Tuning a minibinder against a DUF3168 protein

The target is a DUF3168 domain-containing protein from Alphaproteobacteria, possibly a single domain of the full protein. Its binding site spreads over several strands and nearby loops, combining exposed backbone, a hydrophobic patch and side chains of both charges. The binder is a 79-residue miniprotein.

Target sequence: MSAQVALRAALVKALRADADLTALTGGERVHDGAPRGGAHPFIELGPIVSRPLLSRAEEGEEHEAEILVHSRKEARGEVAALMAAAREAVLAGAGGFLDGHVLVNAGTLDERSERLADGRTWRGRLRLRLVSEPAD

Starting binder sequence: PNRAVITVDGQEWVVYAYVRRGRVVYDVGLPEQFTPAPAVQRLIERSDVEPIDEELVRRRVREALEERPDAPFLRFRVD

Folding the sequences together gives this model.
Amino acid sequence: MSAQVALRAALVKALRADADLTALTGGERVHDGAPRGGAHPFIELGPIVSRPLLSRAEEGEEHEAEILVHSRKEARGEVAALMAAAREAVLAGAGGFLDGHVLVNAGTLDERSERLADGRTWRGRLRLRLVSEPAD
Amino acid sequence: PNRAVITVDGQEWVVYAYVRRGRVVYDVGLPEQFTPAPAVQRLIERSDVEPIDEELVRRRVREALEERPDAPFLRFRVD
């Protein structure tokens, strides 16, 4: 199984398994890609970009993953809470679900939020950098 | 210990040293974007390694930045 395929599955599983995040969304609100007409708030897994580690490095890949959270509260407090909970769920949990690979390192690249053009939705964008290597 | 902060051309880098698959490995990254995953954290805690070779790290960071100026992370075998 490729590292990116394994990572995508692990991210979804980590987000779905996190009790704090589930409490904030009020249900099964984690999607791989944007749901059509889904209930708010919700979380979607965005693109993952993967590349080999730099030359002279050990075996492995680096990944940039995007997690999007959506809230229809008037203020940005809920989208901020969702981003924070999603970050913690992934950083603490994704390695345990990463089949055939080992998570070596993880960190946050940036967090941003914006009101969408519909004037009703806050979208939070959490971008993470993850490094993996093959398991034995 | 198995951790150092090393400055290269005005930029701080964090280094962790540990034994992986019988080899000493350095993981080097930017402080804000660099947290060892739990499996690696356990290796860092269990490994008895020599003090980090700071000159080697500076050289490898400079080499990595020549290859990719925005390099955020590198990992290499010391021995």
């Amino acid at each position: 199984m490729s590292a990116q395929v394994a990572l995508r599955a692990a991210l979804v599983k980590a987000l779905r398994a996190d009790a704090d995040l589930t409490a904030l969304t009020g249900g099964e609100r984690v999607h791989d890609g944007a749901p059509r007409g889904g209930a708010h708030p919700f979380i979607e897994l965005g693109p993952i970009v993967s590349r080999p580690l730099l030359s002279r490095a050990e075996e492995g890949e680096e990944h940039e993953a995007e997690i999007l959270v959506h809230s229809r509260k008037e203020a940005r407090g809920e989208v901020a809470a969702l981003m924070a909970a999603a970050r913690e769920a992934v950083l603490a949990g994704a390695g345990g679900f990463l089949d055939g690979h080992v998570l070596v390192n993880a960190g946050t690249l940036d967090e941003r939020s914006e009101r969408l053009a519909d004037g009703r939705t806050w979208r939070g964008r959490l971008r993470l950098r993850l490094v993996s290597e093959p398991a034995d | 210990p198995n951790r150092a902060v090393i400055t290269v051309d005005g930029q701080e880098w964090v280094v962790y040293a540990y034994v992986r698959r019988g080899r000493v490995v350095y993981d080097v990254g930017l402080p804000e974007q660099f947290t060892p995953a739990p499996a690696v954290q356990r290796l860092i805690e269990r490994s008895d390694v020599e003090p980090i070779d700071e000159e080697l790290v500076r050289r490898r960071v400079r080499e990595a930045l020549e290859e990719r100026p925005d390099a955020p992370f590198l990992r290499f075998r010391v021995d």

At the start, binder residues Thr35 and Ala37 form backbone hydrogen bonds with the target's Ala106 and Val104, while binder Phe73 rests against target Leu53, Asn105 and Val131. Several binder arginines pair with the target's Glu58, Glu59 and Glu133. All structures and effects on binding here are a prediction model's presumably sensible guesses, not measurements. Each round mutates the best design so far and is compared with it, and mutations are kept only if the variant ranks higher.

Round 1 tests R60E in the binder's second helix, where Arg60 lies against the similarly charged target Arg56. The mutation is predicted to be neutral. Glu60 turns the apparent repulsion into a salt bridge with Arg56, but such pairs may be worth little when water competes for both charges.

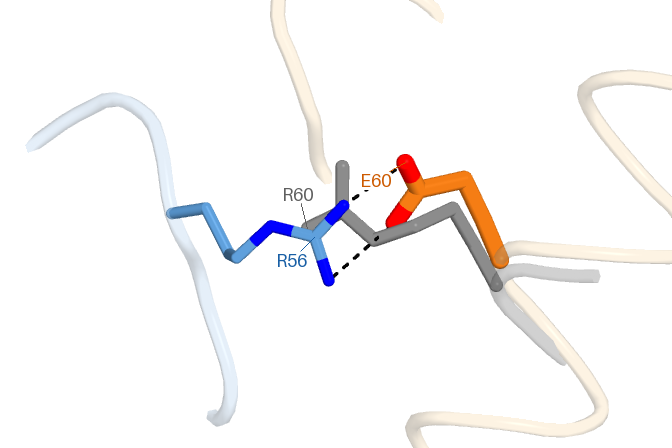
R60E beside target Arg56, with the old side chain in gray, the new one in orange and the target in blue. These views use one predicted model apiece and draw its polar contacts as dashes; the text follows the consensus of the predictions, so the two can differ.

Round 2 combines R21A and R23Q. Binder Arg21, in a loop, pairs with target Glu59 and bonds to the backbone of Pro134, while Arg23, in the binder's third strand, pairs with target Glu58. The variant ranks about level with the start. Neither replacement keeps a lasting contact, which suggests that these salt bridges are dispensable.

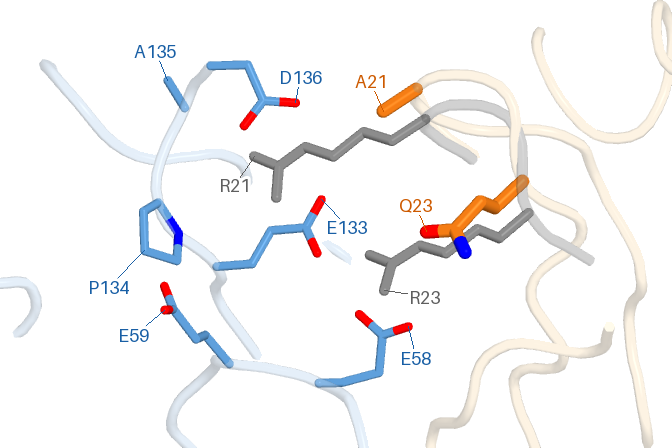
R21A and R23Q near target Glu58, Glu59 and Pro134.

Round 3 shortens two acidic loop residues with E32D and E50D. Binder Glu32 only grazes target Thr108, and Glu50 has no regular partner. Predicted binding is essentially unchanged. Neither aspartate engages the target, so these positions probably matter little, although binder Arg21 picks up a bond to the backbone of target Asp136.

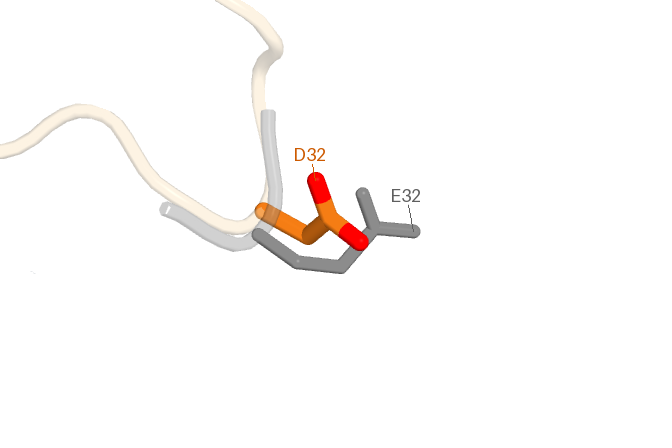
E32D, with no target residue near enough to draw.

In round 4, T35R and A71F enlarge two loop residues. Binder Thr35 bonds through its backbone to target Asn105 and Ala106, and Ala71 brushes target Leu54. Together they are predicted to be neutral. Arg35 keeps the backbone bonds and reaches target Glu88 and Leu91, and Phe71 settles against Leu54. Losses elsewhere, including the contact of binder Phe73 with target Leu53, may offset these gains.

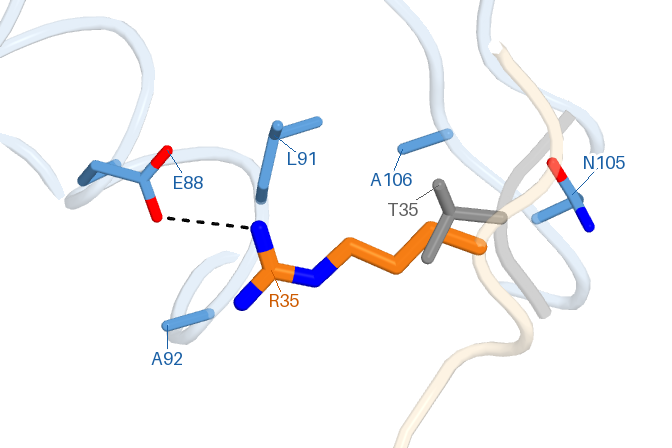
T35R among target Glu88, Leu91, Asn105 and Ala106.

Round 5 makes P72W in the loop before the binder's fourth strand, where Pro72 leans on target Arg129. This variant ranks higher and becomes the best design so far. Trp72 hydrogen-bonds to target Glu62 and lies across Glu62, Arg129 and Val131, while binder Gln33 gains bonds to target Asn105 and Arg129. The indole likely suits this mixed surface because it offers both a broad flat face and a hydrogen-bond donor.

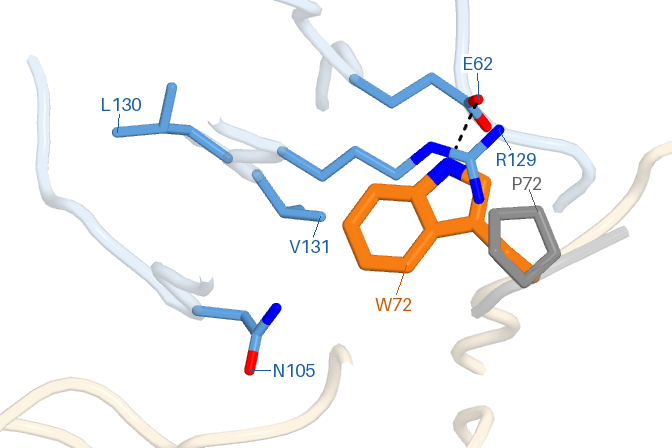
P72W beside target Glu62, Arg129 and Val131.

Round 6 pairs R68W with W72Y, which replaces that indole. Binder loop residue Arg68 forms a salt bridge with target Glu62, bonds to the backbone of Pro52 and touches Arg51 and Leu54. The pair is predicted to be strongly deleterious. Trp68 lies against target Leu54 and Arg56 without those polar bonds, and Tyr72 keeps Glu62 and Arg129 but misses Val131. Binder Asp70 also loses its salt bridge to target Arg51. Either mutation, or both, could be responsible.

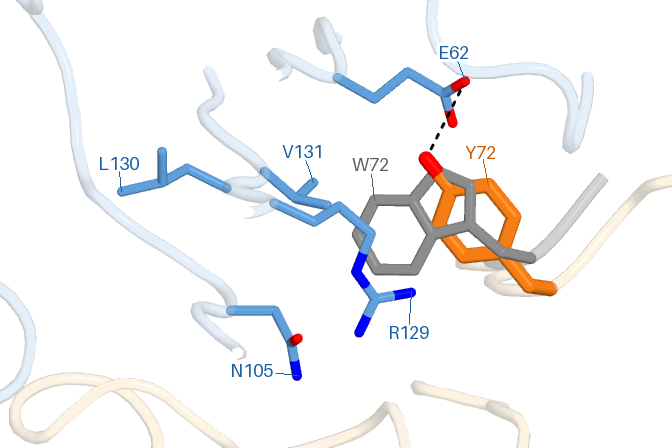
W72Y beside target Glu62, Arg129 and Val131.

Round 7 tries W72E alone, removing the ring that covers target Glu62, Arg129 and Val131. The design is predicted to bind worse. Glu72 only skims target Leu109 and Arg129, and binder Gln33 loses its bonds to Asn105 and Arg129. A charge complementary to the target arginine apparently cannot replace the ring's packing, and target Glu62 may repel it.

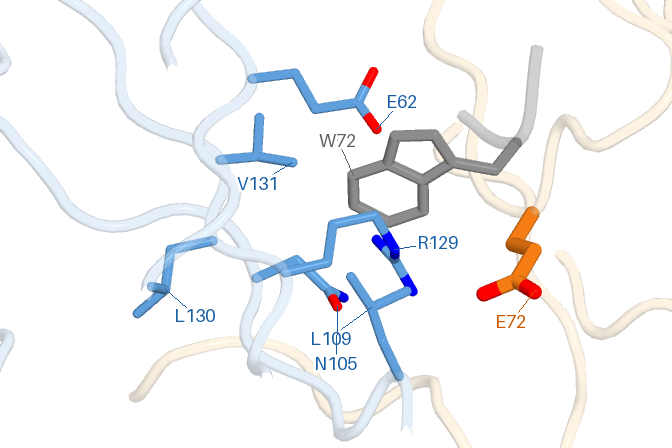
W72E near target Glu62, Leu109 and Arg129.

Round 8 introduces F34M and L74V. Binder Phe34, in a loop, rests on target Asn105, and Leu74, in the fourth strand, has marginal contact with target Leu54. The variant ranks far higher, and both mutations join Trp72 in the best design so far. Yet Met34 only brushes Asn105, and Val74 has no lasting partner. Elsewhere, binder Arg21 regains target Glu59, and binder Gln33 loses a bond to target Arg129. These contacts do not explain so large a gain, and neither mutation can be credited alone.

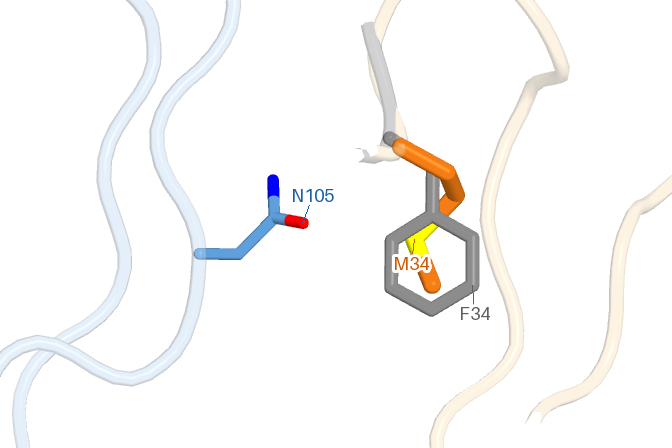
F34M next to target Asn105.

Round 9 brings A37Y and E67H. Binder loop residue Ala37 nestles against target Leu103 and Val104, while Glu67, in the second helix, touches target Leu54. The combination ranks lower. Tyr37 keeps the backbone bond to Val104, spreads over more of the target and bonds to the backbone of Val90, whereas His67 lets go of Leu54. The bulky ring may strain the loop, or the lost contact may outweigh the new ones.

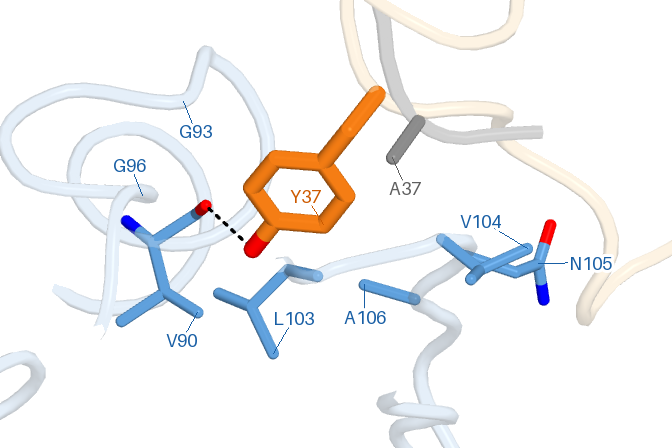
A37Y among target Val90, Leu103 and Val104.

Round 10 makes R77Y in the binder's fourth strand, where Arg77 forms a salt bridge with target Glu58. The ranking hardly moves. Tyr77 makes only a glancing contact with target Arg56, so this bridge to Glu58, like the one in round 2, seems to contribute little.

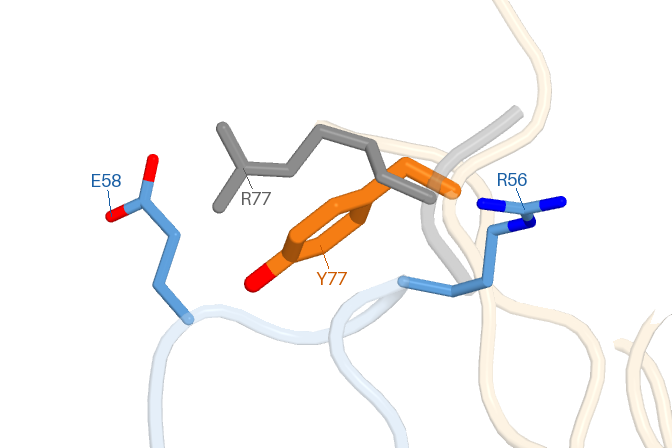
R77Y near target Arg56 and Glu58.

In round 11, T35N accompanies R68E. Binder Thr35 holds target Asn105 and Ala106 through its backbone, and Arg68 bonds to target Glu62 and Pro52 while sitting near the positive Arg51. The predicted effect is neutral. Asn35 adds a side-chain bond to the Ala106 backbone, and Glu68 retains only the contact with target Leu54. Either a gain cancels a loss, or Arg68 matters less than its contacts suggest.

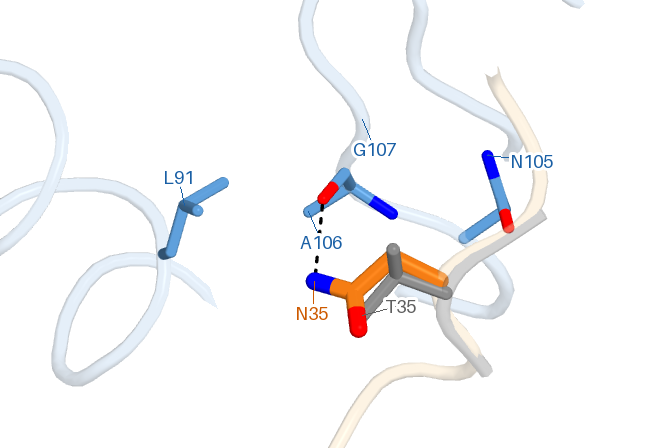
T35N beside target Asn105, Ala106 and Gly107.

Round 12 combines T35W and W72E, changing the threonine bonded to target Asn105 and Ala106 and the tryptophan over target Glu62, Arg129 and Val131. This is predicted to be deleterious. Trp35 preserves the backbone bonds and adds packing with target Leu91 and Ala106, but Glu72 again makes little contact. Given round 7, the loss of Trp72 is the likely cause.

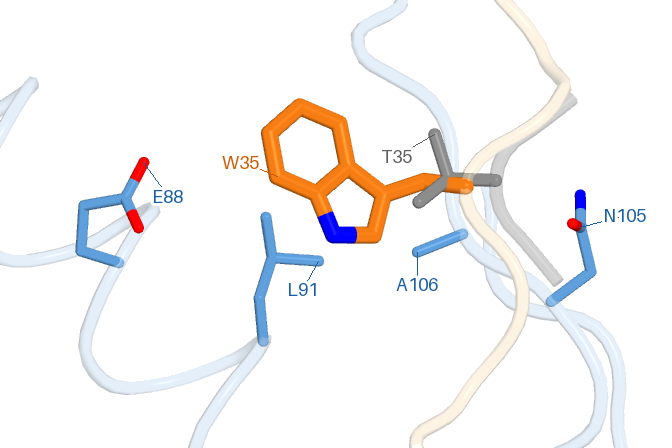
T35W near target Leu91, Asn105 and Ala106.

Round 13 applies R20M and D27G to the binder's second and third strands. Arg20 forms a salt bridge with target Glu133, and Asp27 lightly touches target Val104. The variant is predicted to bind much worse. Met20 only grazes target Val102 and Glu133, Gly27 has no stable contact, and binder Arg75 slips off Val104. Binder Arg21 switches from target Glu59 to Glu133. Losing the Arg20 bridge may be costly, but glycine could also loosen the binder's sheet.

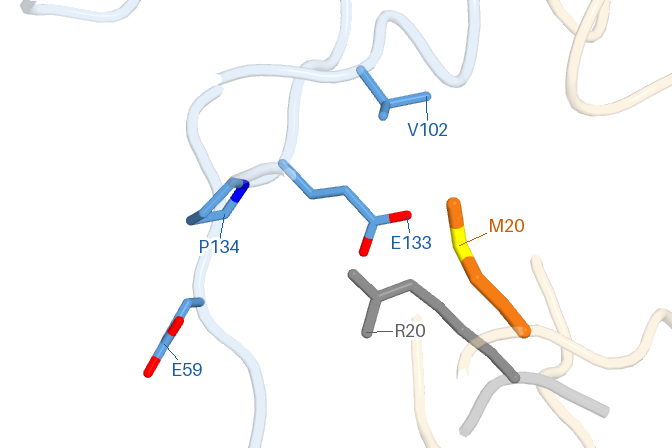
R20M near target Val102 and Glu133.

Round 14 tests Q33R. Binder loop residue Gln33 bonds to target Asn105 and the backbone of Thr108, and lies against Leu109 and Arg129. The design ranks lower. Of those contacts, Arg33 keeps only its backbone bond to Asn105, and it brings a positive charge close to Arg129. Repulsion and lost packing probably both count against it.

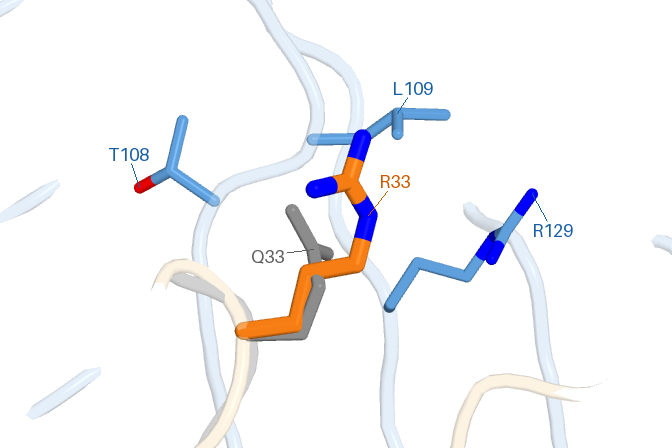
Q33R beside target Thr108, Leu109 and Arg129.

Round 15 joins T35E with W72P, altering the residue bonded to target Asn105 and Ala106 and returning proline to the spot where tryptophan covers target Glu62, Arg129 and Val131. Predicted binding is worse. Glu35 maintains the backbone bonds, but Pro72 reaches only Arg129, and binder Gln33 loses its packing. As this reverses round 5, position 72 probably accounts for the drop.

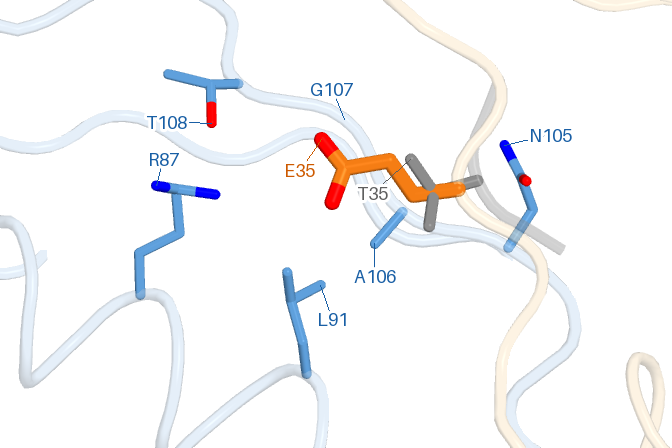
T35E near target Arg87, Asn105 and Ala106.

In round 16, R20F and R75G replace both binder arginines paired with target Glu133. Arg75, in the fourth strand, also lies along target Leu53 and Val104. The variant ranks far lower. Phe20 and Gly75 make only faint contacts, and binder Asp27 now sits close to the like-charged Glu133. Together with round 13, this suggests that Glu133 needs its arginine partners, though both rounds also put glycine into a strand.

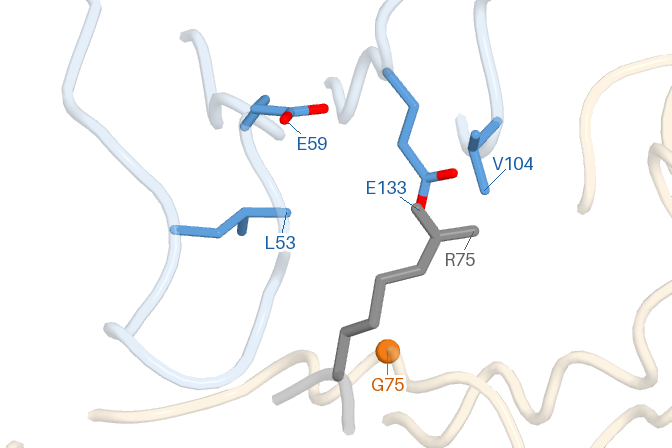
R75G near target Leu53, Val104 and Glu133.

Round 17 places A64W in the binder's second helix, where Ala64 just reaches target Leu54. It is predicted to be neutral. Trp64 lies against target Leu54 and Arg56, but this loop surface may be too exposed to reward a larger side chain.

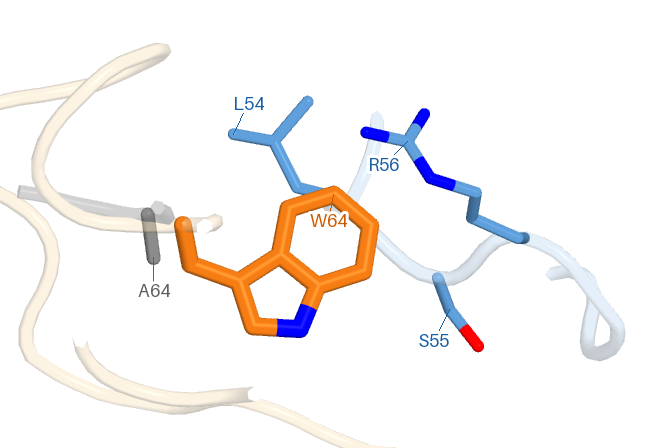
A64W beside target Leu54, Ser55 and Arg56.

Round 18 combines R21K and T35N. Binder Arg21 pairs with target Glu59 and bonds to the backbone of Asp136, and Thr35 has its backbone bonds to target Asn105 and Ala106. The pair is predicted to be beneficial, and both are kept. Lys21 forms a salt bridge with Asp136, and Asn35 again adds a bond to the Ala106 backbone. Either could help, but neither is tested alone, and T35N with R68E gives no net change.

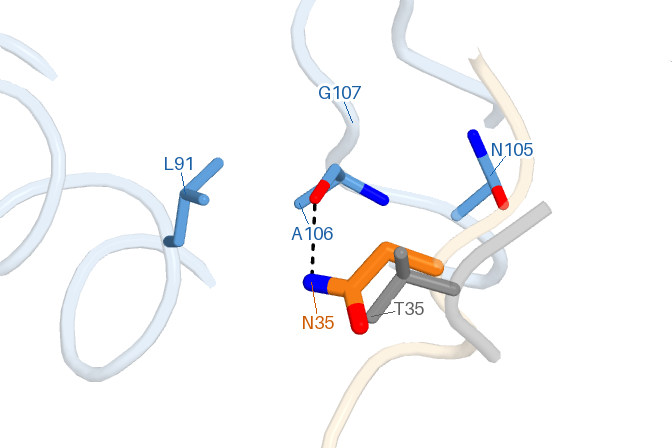
T35N among target Leu91, Asn105 and Ala106.

The best design overall comes from round 18. It carries R21K, F34M, T35N, P72W and L74V, ranks far above the start and has a confidently predicted interface.

Final binder sequence: PNRAVITVDGQEWVVYAYVRKGRVVYDVGLPEQMNPAPAVQRLIERSDVEPIDEELVRRRVREALEERPDAWFVRFRVD

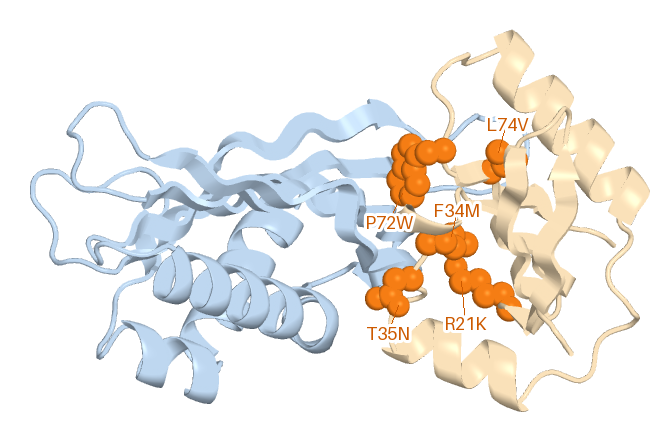
The final complex, with the target in pale blue, the binder in pale orange and side chains that differ from the start as orange spheres.

The predictions favor a binder whose loop at positions 33 to 37 hydrogen-bonds along target Val104 to Ala106, with Phe73 covering target Leu53 and Val131. The clearest side-chain preference is tryptophan at binder position 72, spanning target Glu62, Arg129 and Val131. Nearby, uncharged glutamine is favored over arginine at 33. Arginines at 20 and 75, facing target Glu133, and a small residue at 37 also appear preferred, though that evidence comes from double mutations. Binder Met34 with Val74, and Lys21 with Asn35, are supported as pairs, and position 35 keeps its backbone bonds with every side chain tried.

The predictions argue against glutamate or proline at binder position 72, a positive charge at 33 and, less certainly, glycine in the strands. Changing salt bridges to target Arg56 or Glu58, or adding aromatic bulk at binder positions 64 and 71 near target Leu54, makes little computed difference, so extra contacts alone are a poor guide to what this target favors.